Biochemist: How does an antibody grip a mostly helical surface where lysines, carboxylates, amides and aromatic rings sit side by side? Burying those polar groups costs them their water, so the binder has to offer something in return.

Structural biologist: That is the problem posed by this site on a DUF503 domain-containing protein from Proteiniclasticum sediminis. Every structure and binding effect we discuss is inferred by computation, not measured.

Biochemist: The target sequence is: MIYAGVARIGLRAAYVRSLKEKRSIVLSLKTKVQHQFKVAVAEVEDLNQHQSIVVAVAAVSNERQRVEETLHHILDYIQDNFDVEIVREEINIEQF

The starting antibody Fv is: VH: QVQLVQSGAEVKKPGESVKVSCKASGYTSTRFLLHWVRQAPGQGLEWMGWIWLDDSYTQYNEKFKGRVTITADKSTSTAYMELSSLRSEDTAVYYCARVAIDGDYWGQGTTVTVSS VL: DIQMTQSPSSLSASVGDRVTITCKASQNILNHAAWYQQKPGKAPKLLISSASRLLSGVPSRFSGSGSGTDFTLTISSLQPEDFATYFCQQDLALPYTFGQGTKVEIK

Co-folded model of the target and the binder:
Amino acid sequence: MIYAGVARIGLRAAYVRSLKEKRSIVLSLKTKVQHQFKVAVAEVEDLNQHQSIVVAVAAVSNERQRVEETLHHILDYIQDNFDVEIVREEINIEQF
Amino acid sequence: QVQLVQSGAEVKKPGESVKVSCKASGYTSTRFLLHWVRQAPGQGLEWMGWIWLDDSYTQYNEKFKGRVTITADKSTSTAYMELSSLRSEDTAVYYCARVAIDGDYWGQGTTVTVSS
Amino acid sequence: DIQMTQSPSSLSASVGDRVTITCKASQNILNHAAWYQQKPGKAPKLLISSASRLLSGVPSRFSGSGSGTDFTLTISSLQPEDFATYFCQQDLALPYTFGQGTKVEIK
């Protein structure tokens, strides 16, 4: 069985003052999450908004629970390691 | 407010195992990451692994693969690090730590001495 | 694994001196360098994260700079309580790795 999950994660970074500063945070978040959790990450919305970040994270496994756990750990990791507020999370896990 | 309290010093012989505990207090949940870091006498710091207290999801430094086991009991907010097949070079202070954006919190350290 | 190499391994300085410690990563770690202070018999204490982010409660005489592979910790005016060992660390990729340390001693 193949399970694939995608999390759409909305983040607010109220202290950010420019698109340049936002892009640095997004690159840092993407790279760190990719290296530590071995998942796909992309910025998908609000590309021109300096205090709003929307990223998508994708994970695959042969177990639904493992996909769910990985996405959960990534959300908690972001909360603990980046000065951001999680304002939206949408998780969808599908069997293939 | 948040505190990490570790078990006491251990003296071991080569080939034995040691299990160090780390109790977290002052936290409102177990949804956080706890690191294990060691330091041999006069040496630098070495990351051993981490654990999520809420579900015991772990990652290990491959250097210790097969010898280290990190576990947790979320009902007591306590993590454990067990190192097996001890060698003299495993003599070190072992720390648990939480490192977050708002600060770092370290246990007091547990000295493990491995001597023949 | 990403290697972190500190320079110097030790230095002697006087109160009031400007102290600079460097750290080189074996590959690009963006801004994912941290600096820790450790006094004898104590656990490490985080001073700086993300290359330049000063942690709350850390004196403003401490500063960090750099990106990519080259990072610097600066103490603008050394105080008596700053005599300690300093470690850089990368936290971009697992396993996390530390520099070998720099001991700052009284001249």

Structural biologist: Numbering runs sequentially along each chain. Antibody residues carry VH or VL, and all others belong to the target.

Biochemist: The first step pairs VL D91K with VL Y96R, both in CDR-L3. VL D91 forms a salt bridge with K32 and a backbone hydrogen bond to Q36, while VL Y96 lies against Q36 and hydrogen-bonds to it. What happens?

Structural biologist: The pair is predicted to weaken binding greatly, and no reliable pose emerges. Two added positive charges near K32 probably turn attraction into repulsion. The starting design remains the current lead.

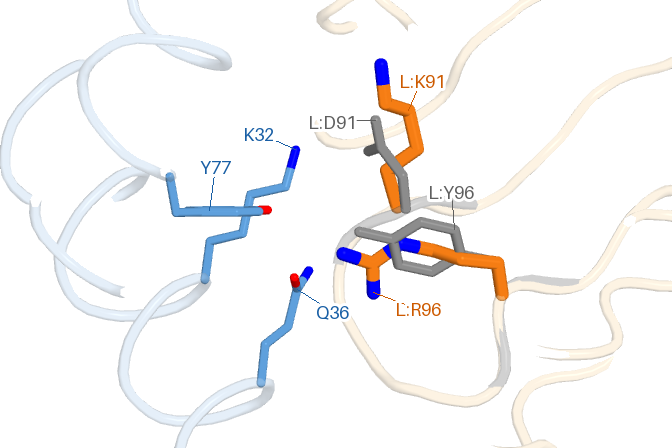
VL D91K and VL Y96R are overlaid on the earlier pose near K32, Q36 and Y77, with old side chains gray, new ones orange and target residues blue. The close-ups each come from a single predicted structure, whose polar contacts are dashed; the text follows the consensus of the predictions, so the two can differ.

Biochemist: Next come VH D55N and VH Y57F in CDR-H2. VH D55 hydrogen-bonds to H73 but sits near the like charge of E69, and VH Y57 rests on H73.

Structural biologist: This ranks far worse, with no trustworthy placement. Removing a repulsion and a hydroxyl looks mild, and the old contacts do not explain so large a loss.

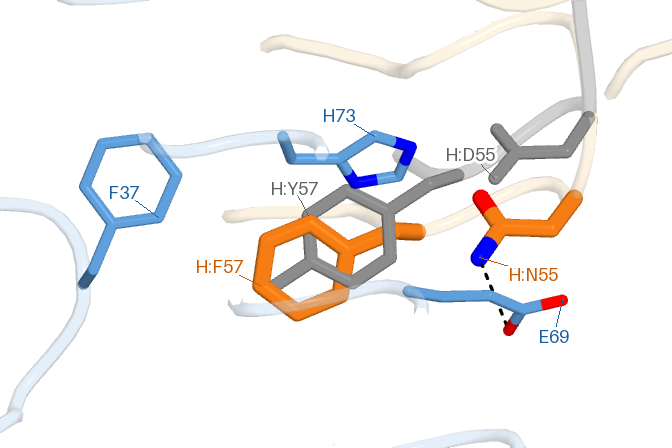
VH Y57F and VH D55N are shown with F37, E69 and H73.

Biochemist: What about VH I101Y, VL H32F and VL L94I? VH I101, in CDR-H3, nestles against D80, N81, F82 and D83, with a backbone-to-backbone hydrogen bond to D80. VL H32, in CDR-L1, touches S28 and K32 and hydrogen-bonds to S28. VL L94 meets Q36.

Structural biologist: Predicted binding is sharply reduced, and the pose is uncertain. Tyrosine may be too bulky for the isoleucine's place, and phenylalanine cannot hydrogen-bond to S28, but the effects are inseparable.

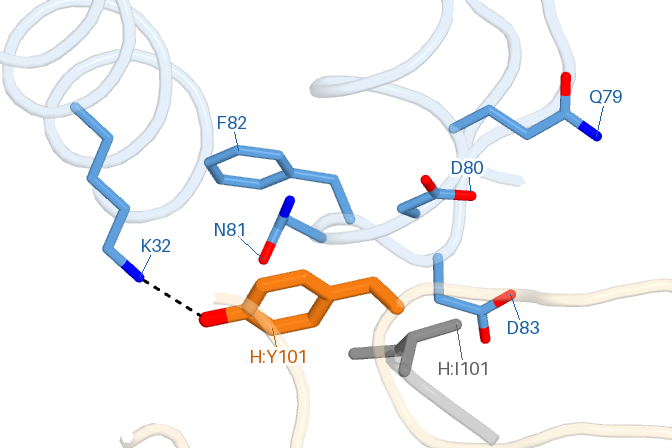
VH I101Y is shown with K32 and the stretch from Q79 to D83.

Biochemist: Now VH F32Y with VL H32D. VH F32, in CDR-H1, only grazes D80, and VL H32 has those contacts with S28 and K32.

Structural biologist: The variant is predicted to bind better and becomes the current lead. VL D32 keeps the hydrogen bond to S28 and adds a salt bridge with K32, while VH Y32 finds no lasting partner. Elsewhere, VH A100 gains contact with D80 and VH W50 loses Q36. A second carboxylate beside the lysine is the likeliest explanation, though neither replacement is tested alone.

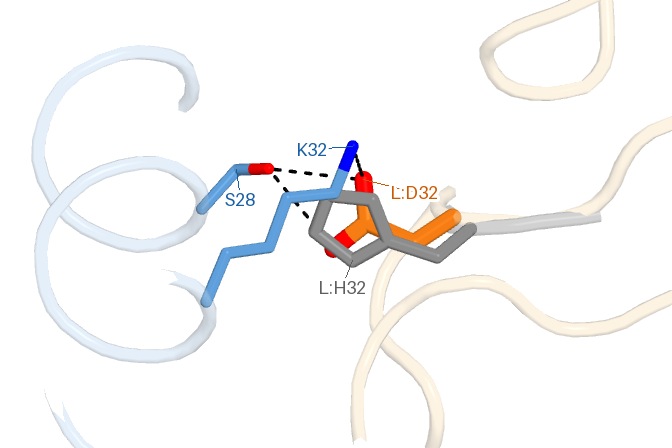
VL H32D is shown with S28 and K32.

Biochemist: On that background, take VH S29F, VH D55R and VH A100T. VH S29 has no persistent target contact, VH D55 still bonds to H73 close to E69, and VH A100 touches D80.

Structural biologist: Together they are superior by the score, so all three join the current lead. Neither VH F29 nor VH R55 holds onto the target, and VH T100 stays against D80. VH R31 gains a hydrogen bond to Q79 and a salt bridge with D80, and VH Y32 now meets D80 too. Lost are the VH R98 bridge to D80, the VL D91 backbone bond to Q36, and the VL A93 contact with H35.

Less negative charge near E69 might help, but the earlier VH D55N variant also removed that charge and ranked far worse, so relief of repulsion is not sufficient. No single replacement can take the credit.

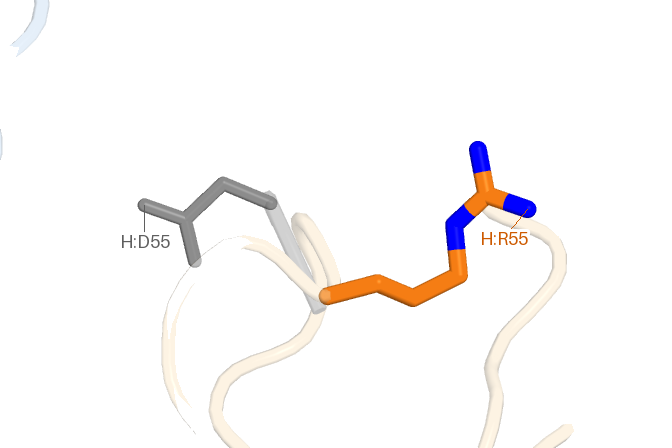
VH D55R is shown with the old binder overlaid on the new pose and no target residue close enough to draw.

Biochemist: Then VH W52H and VL L92D? VH W52 covers H73, D76 and Y77, and VL L92 leans on T31.

Structural biologist: They rank much worse, without a dependable pose. Histidine offers less surface than tryptophan, and aspartate puts a charge where a nonpolar contact was. Either could be costly, and the current lead stands.

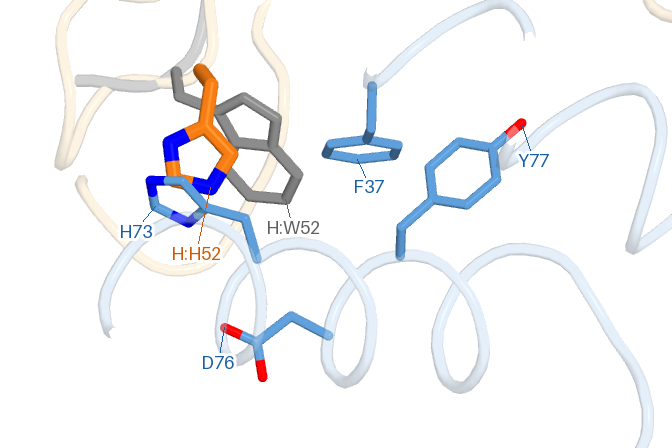
VH W52H is overlaid on the earlier pose beside F37, H73, D76 and Y77.

Biochemist: Consider VH W50D, VL D32T and VL D91V. In the current lead, VH W50 is back against Q36, both VL aspartates pair with K32, and VL D32 also bonds to S28.

Structural biologist: Predicted binding is reduced, and the antibody docks differently. VH D50 has no stable contact, VL T32 touches R88, and the VL V91 backbone hydrogen-bonds to R12. Losing both partners for K32 plausibly releases the original arrangement. None of this is kept.

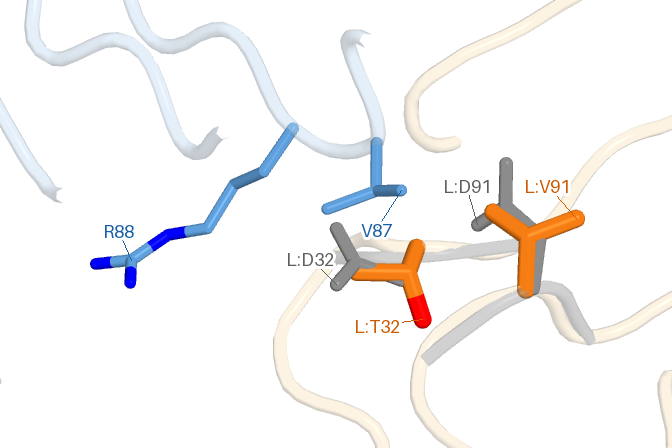
VL D32T and VL D91V are shown near V87 and R88, with the old binder overlaid on the new pose.

Biochemist: How about VL D32E with VL L92F? The aspartate engages S28 and K32, and the leucine touches T31.

Structural biologist: That is far inferior by the score. VL E32 keeps the hydrogen bond and salt bridge, and VL F92 still meets T31. However, the pose shifts, breaking the hydrogen bonds from VH R31 to Q79 and from VL N31 to S24. Larger side chains may preserve their own contacts while displacing the rest of the interface.

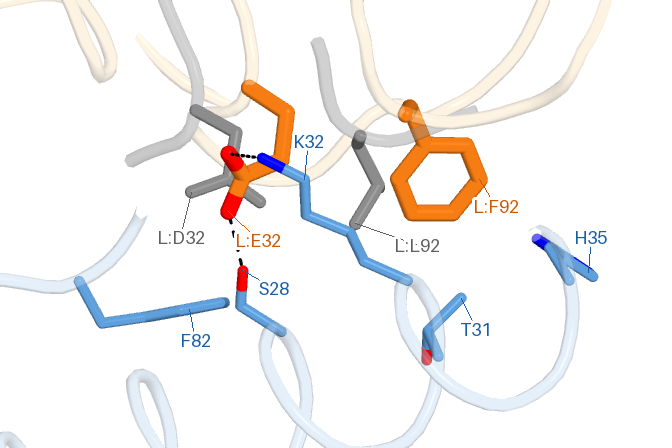
VL D32E and VL L92F are shown with S28, T31, K32, H35 and F82.

Biochemist: Another step combines VH T100A, VH I101F and VL D32F. The old residues contact D80, the D80 to D83 stretch, and S28 and K32, respectively.

Structural biologist: It is predicted to bind much worse, and no pose is convincing. Alanine at VH 100 served in an earlier lead, so suspicion falls more on the rings, one possibly crowding the D80 stretch and the other removing a salt bridge.

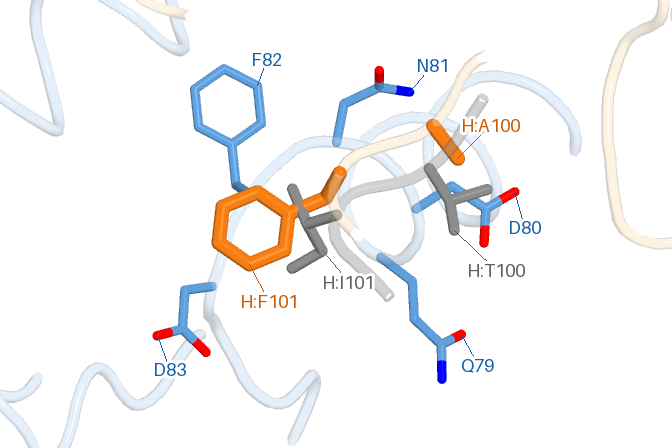
VH I101F and VH T100A are shown with Q79 through D83.

Biochemist: And VL D32W with VL L92D, replacing the partner of S28 and K32 and the neighbor of T31?

Structural biologist: Predicted binding is greatly reduced, with the placement unresolved. Moving the carboxylate to VL 92 apparently does not compensate for a bulky, uncharged ring at VL 32, and may do harm itself.

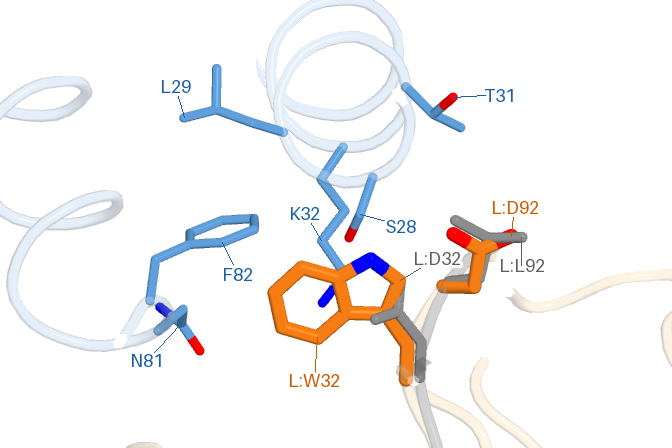
VL D32W and VL L92D are overlaid on the earlier pose among S28, L29, T31, K32, N81 and F82.

Biochemist: Take VH I101H and VL L30T. The isoleucine lies along D80 to D83, and the leucine sits against L27 and S28.

Structural biologist: These are predicted to weaken binding substantially, leaving no credible pose. Both replace aliphatic side chains with more polar ones, which probably suit F82 and L27 less well.

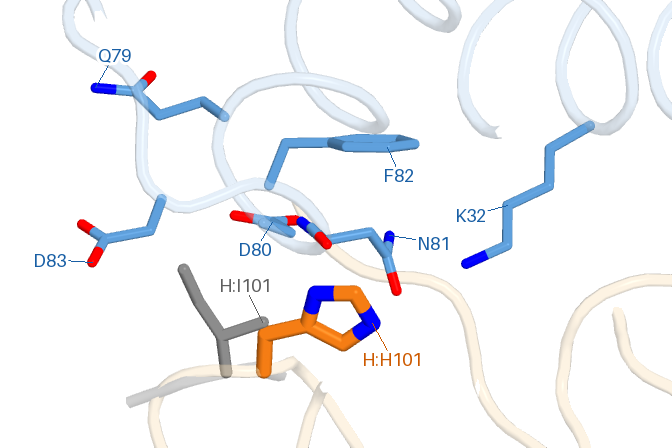
VH I101H is overlaid on the earlier pose with K32 and Q79 through D83.

Biochemist: What of VH R31Y and VH I101T? The arginine bridges D76 and D80 and hydrogen-bonds to Q79, while the isoleucine contacts D80 through D83.

Structural biologist: The variant ranks far worse and cannot be placed with confidence. Tyrosine cannot balance two carboxylates. Threonine retains isoleucine's branching but has less nonpolar surface, which may add to the loss.

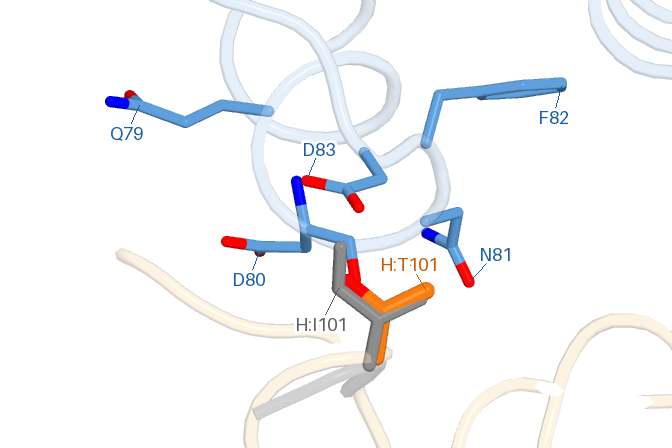
VH I101T is overlaid on the earlier pose beside Q79 through D83.

Biochemist: Now VH W52S, VH Q59Y and VL L92Q. VH W52 spans H73, D76 and Y77, VH Q59 hydrogen-bonds to the Q36 backbone, and VL L92 touches T31.

Structural biologist: By the score it is greatly inferior, and the docking is unreliable. Serine gives up the tryptophan's broad face, a plausible cause, although the other replacements could also disturb their contacts.

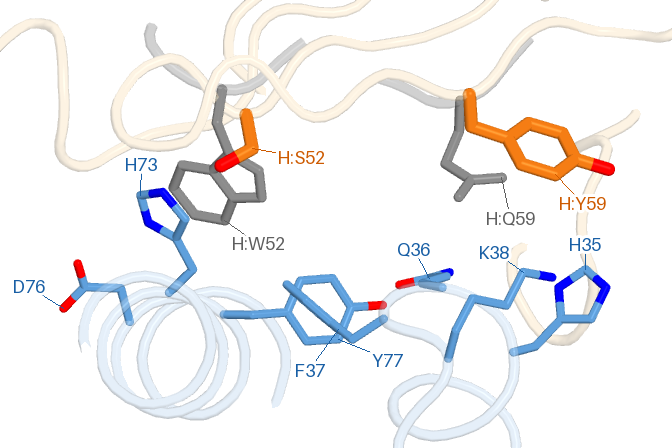
VH W52S and VH Q59Y are overlaid on the earlier pose with H35 through K38, H73, D76 and Y77.

Biochemist: Suppose we have VH R55D, VH I101R and VL D32H. VH R55 has no regular partner, VH I101 adjoins D80 to D83, and VL D32 engages S28 and K32.

Structural biologist: Predicted binding is reduced by a wide margin, with no settled pose. Two replacements restore starting residues, giving up a salt bridge and probably returning negative charge near E69. Arginine at VH 101 might seem suited to D80 and D83, but it does not rescue the combination.

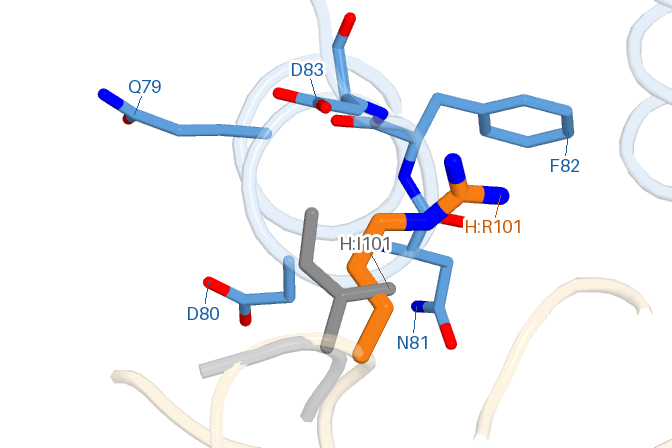
VH I101R is overlaid on the earlier pose near Q79 through D83.

Biochemist: And VH R31Y, VL L30V and VL L92I? The arginine holds D76, Q79 and D80, VL L30 touches L27 and S28, and VL L92 touches T31.

Structural biologist: This is predicted to bind far worse, and its pose is doubtful. Both variants containing VH R31Y fare poorly, consistent with a need for that charge, though changing the leucines' shapes may contribute.

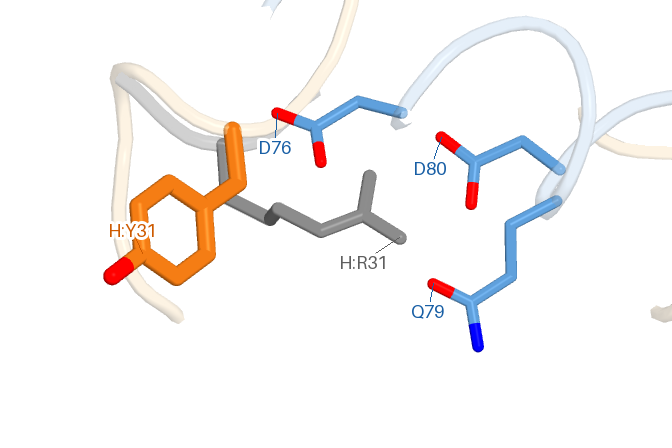
VH R31Y is shown with D76, Q79 and D80.

Biochemist: Which design comes out best overall?

Structural biologist: The lead from the fifth step, carrying VH S29F, VH F32Y, VH D55R, VH A100T and VL H32D. It ranks far better than the start, and its predicted interface is confident.

Its sequence is: VH: QVQLVQSGAEVKKPGESVKVSCKASGYTFTRYLLHWVRQAPGQGLEWMGWIWLDRSYTQYNEKFKGRVTITADKSTSTAYMELSSLRSEDTAVYYCARVTIDGDYWGQGTTVTVSS VL: DIQMTQSPSSLSASVGDRVTITCKASQNILNDAAWYQQKPGKAPKLLISSASRLLSGVPSRFSGSGSGTDFTLTISSLQPEDFATYFCQQDLALPYTFGQGTKVEIK

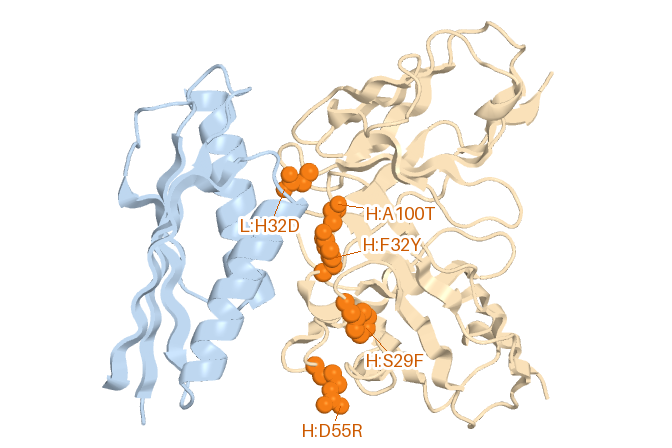
The final complex is shown with the target pale blue, the binder pale orange and side chains that differ from the start as orange spheres.

Biochemist: So what does this target want from a binder?

Structural biologist: The predictions favor matched charges at two places: short carboxylates at VL 32 and VL 91 for K32, and arginine at VH 31 for D76 and D80. VL R53 adds a salt bridge with D83.

Around those, they favor tryptophan at VH 52 over H73, D76 and Y77, isoleucine at VH 101 along D80 to D83, and leucines at VL 30 and VL 92 against L27 and T31. Q36 is surrounded by VH W50 and VL L94, with hydrogen bonds from VL Y96 and, to its backbone, from VH Y57 and VH Q59.

They disfavor positive charge facing K32, loss of its carboxylate partners, a smaller side chain at VH 52, and bulkier or more polar ones at VH 101 and VL 92. Since every step changes several residues, these preferences are inferences from combinations.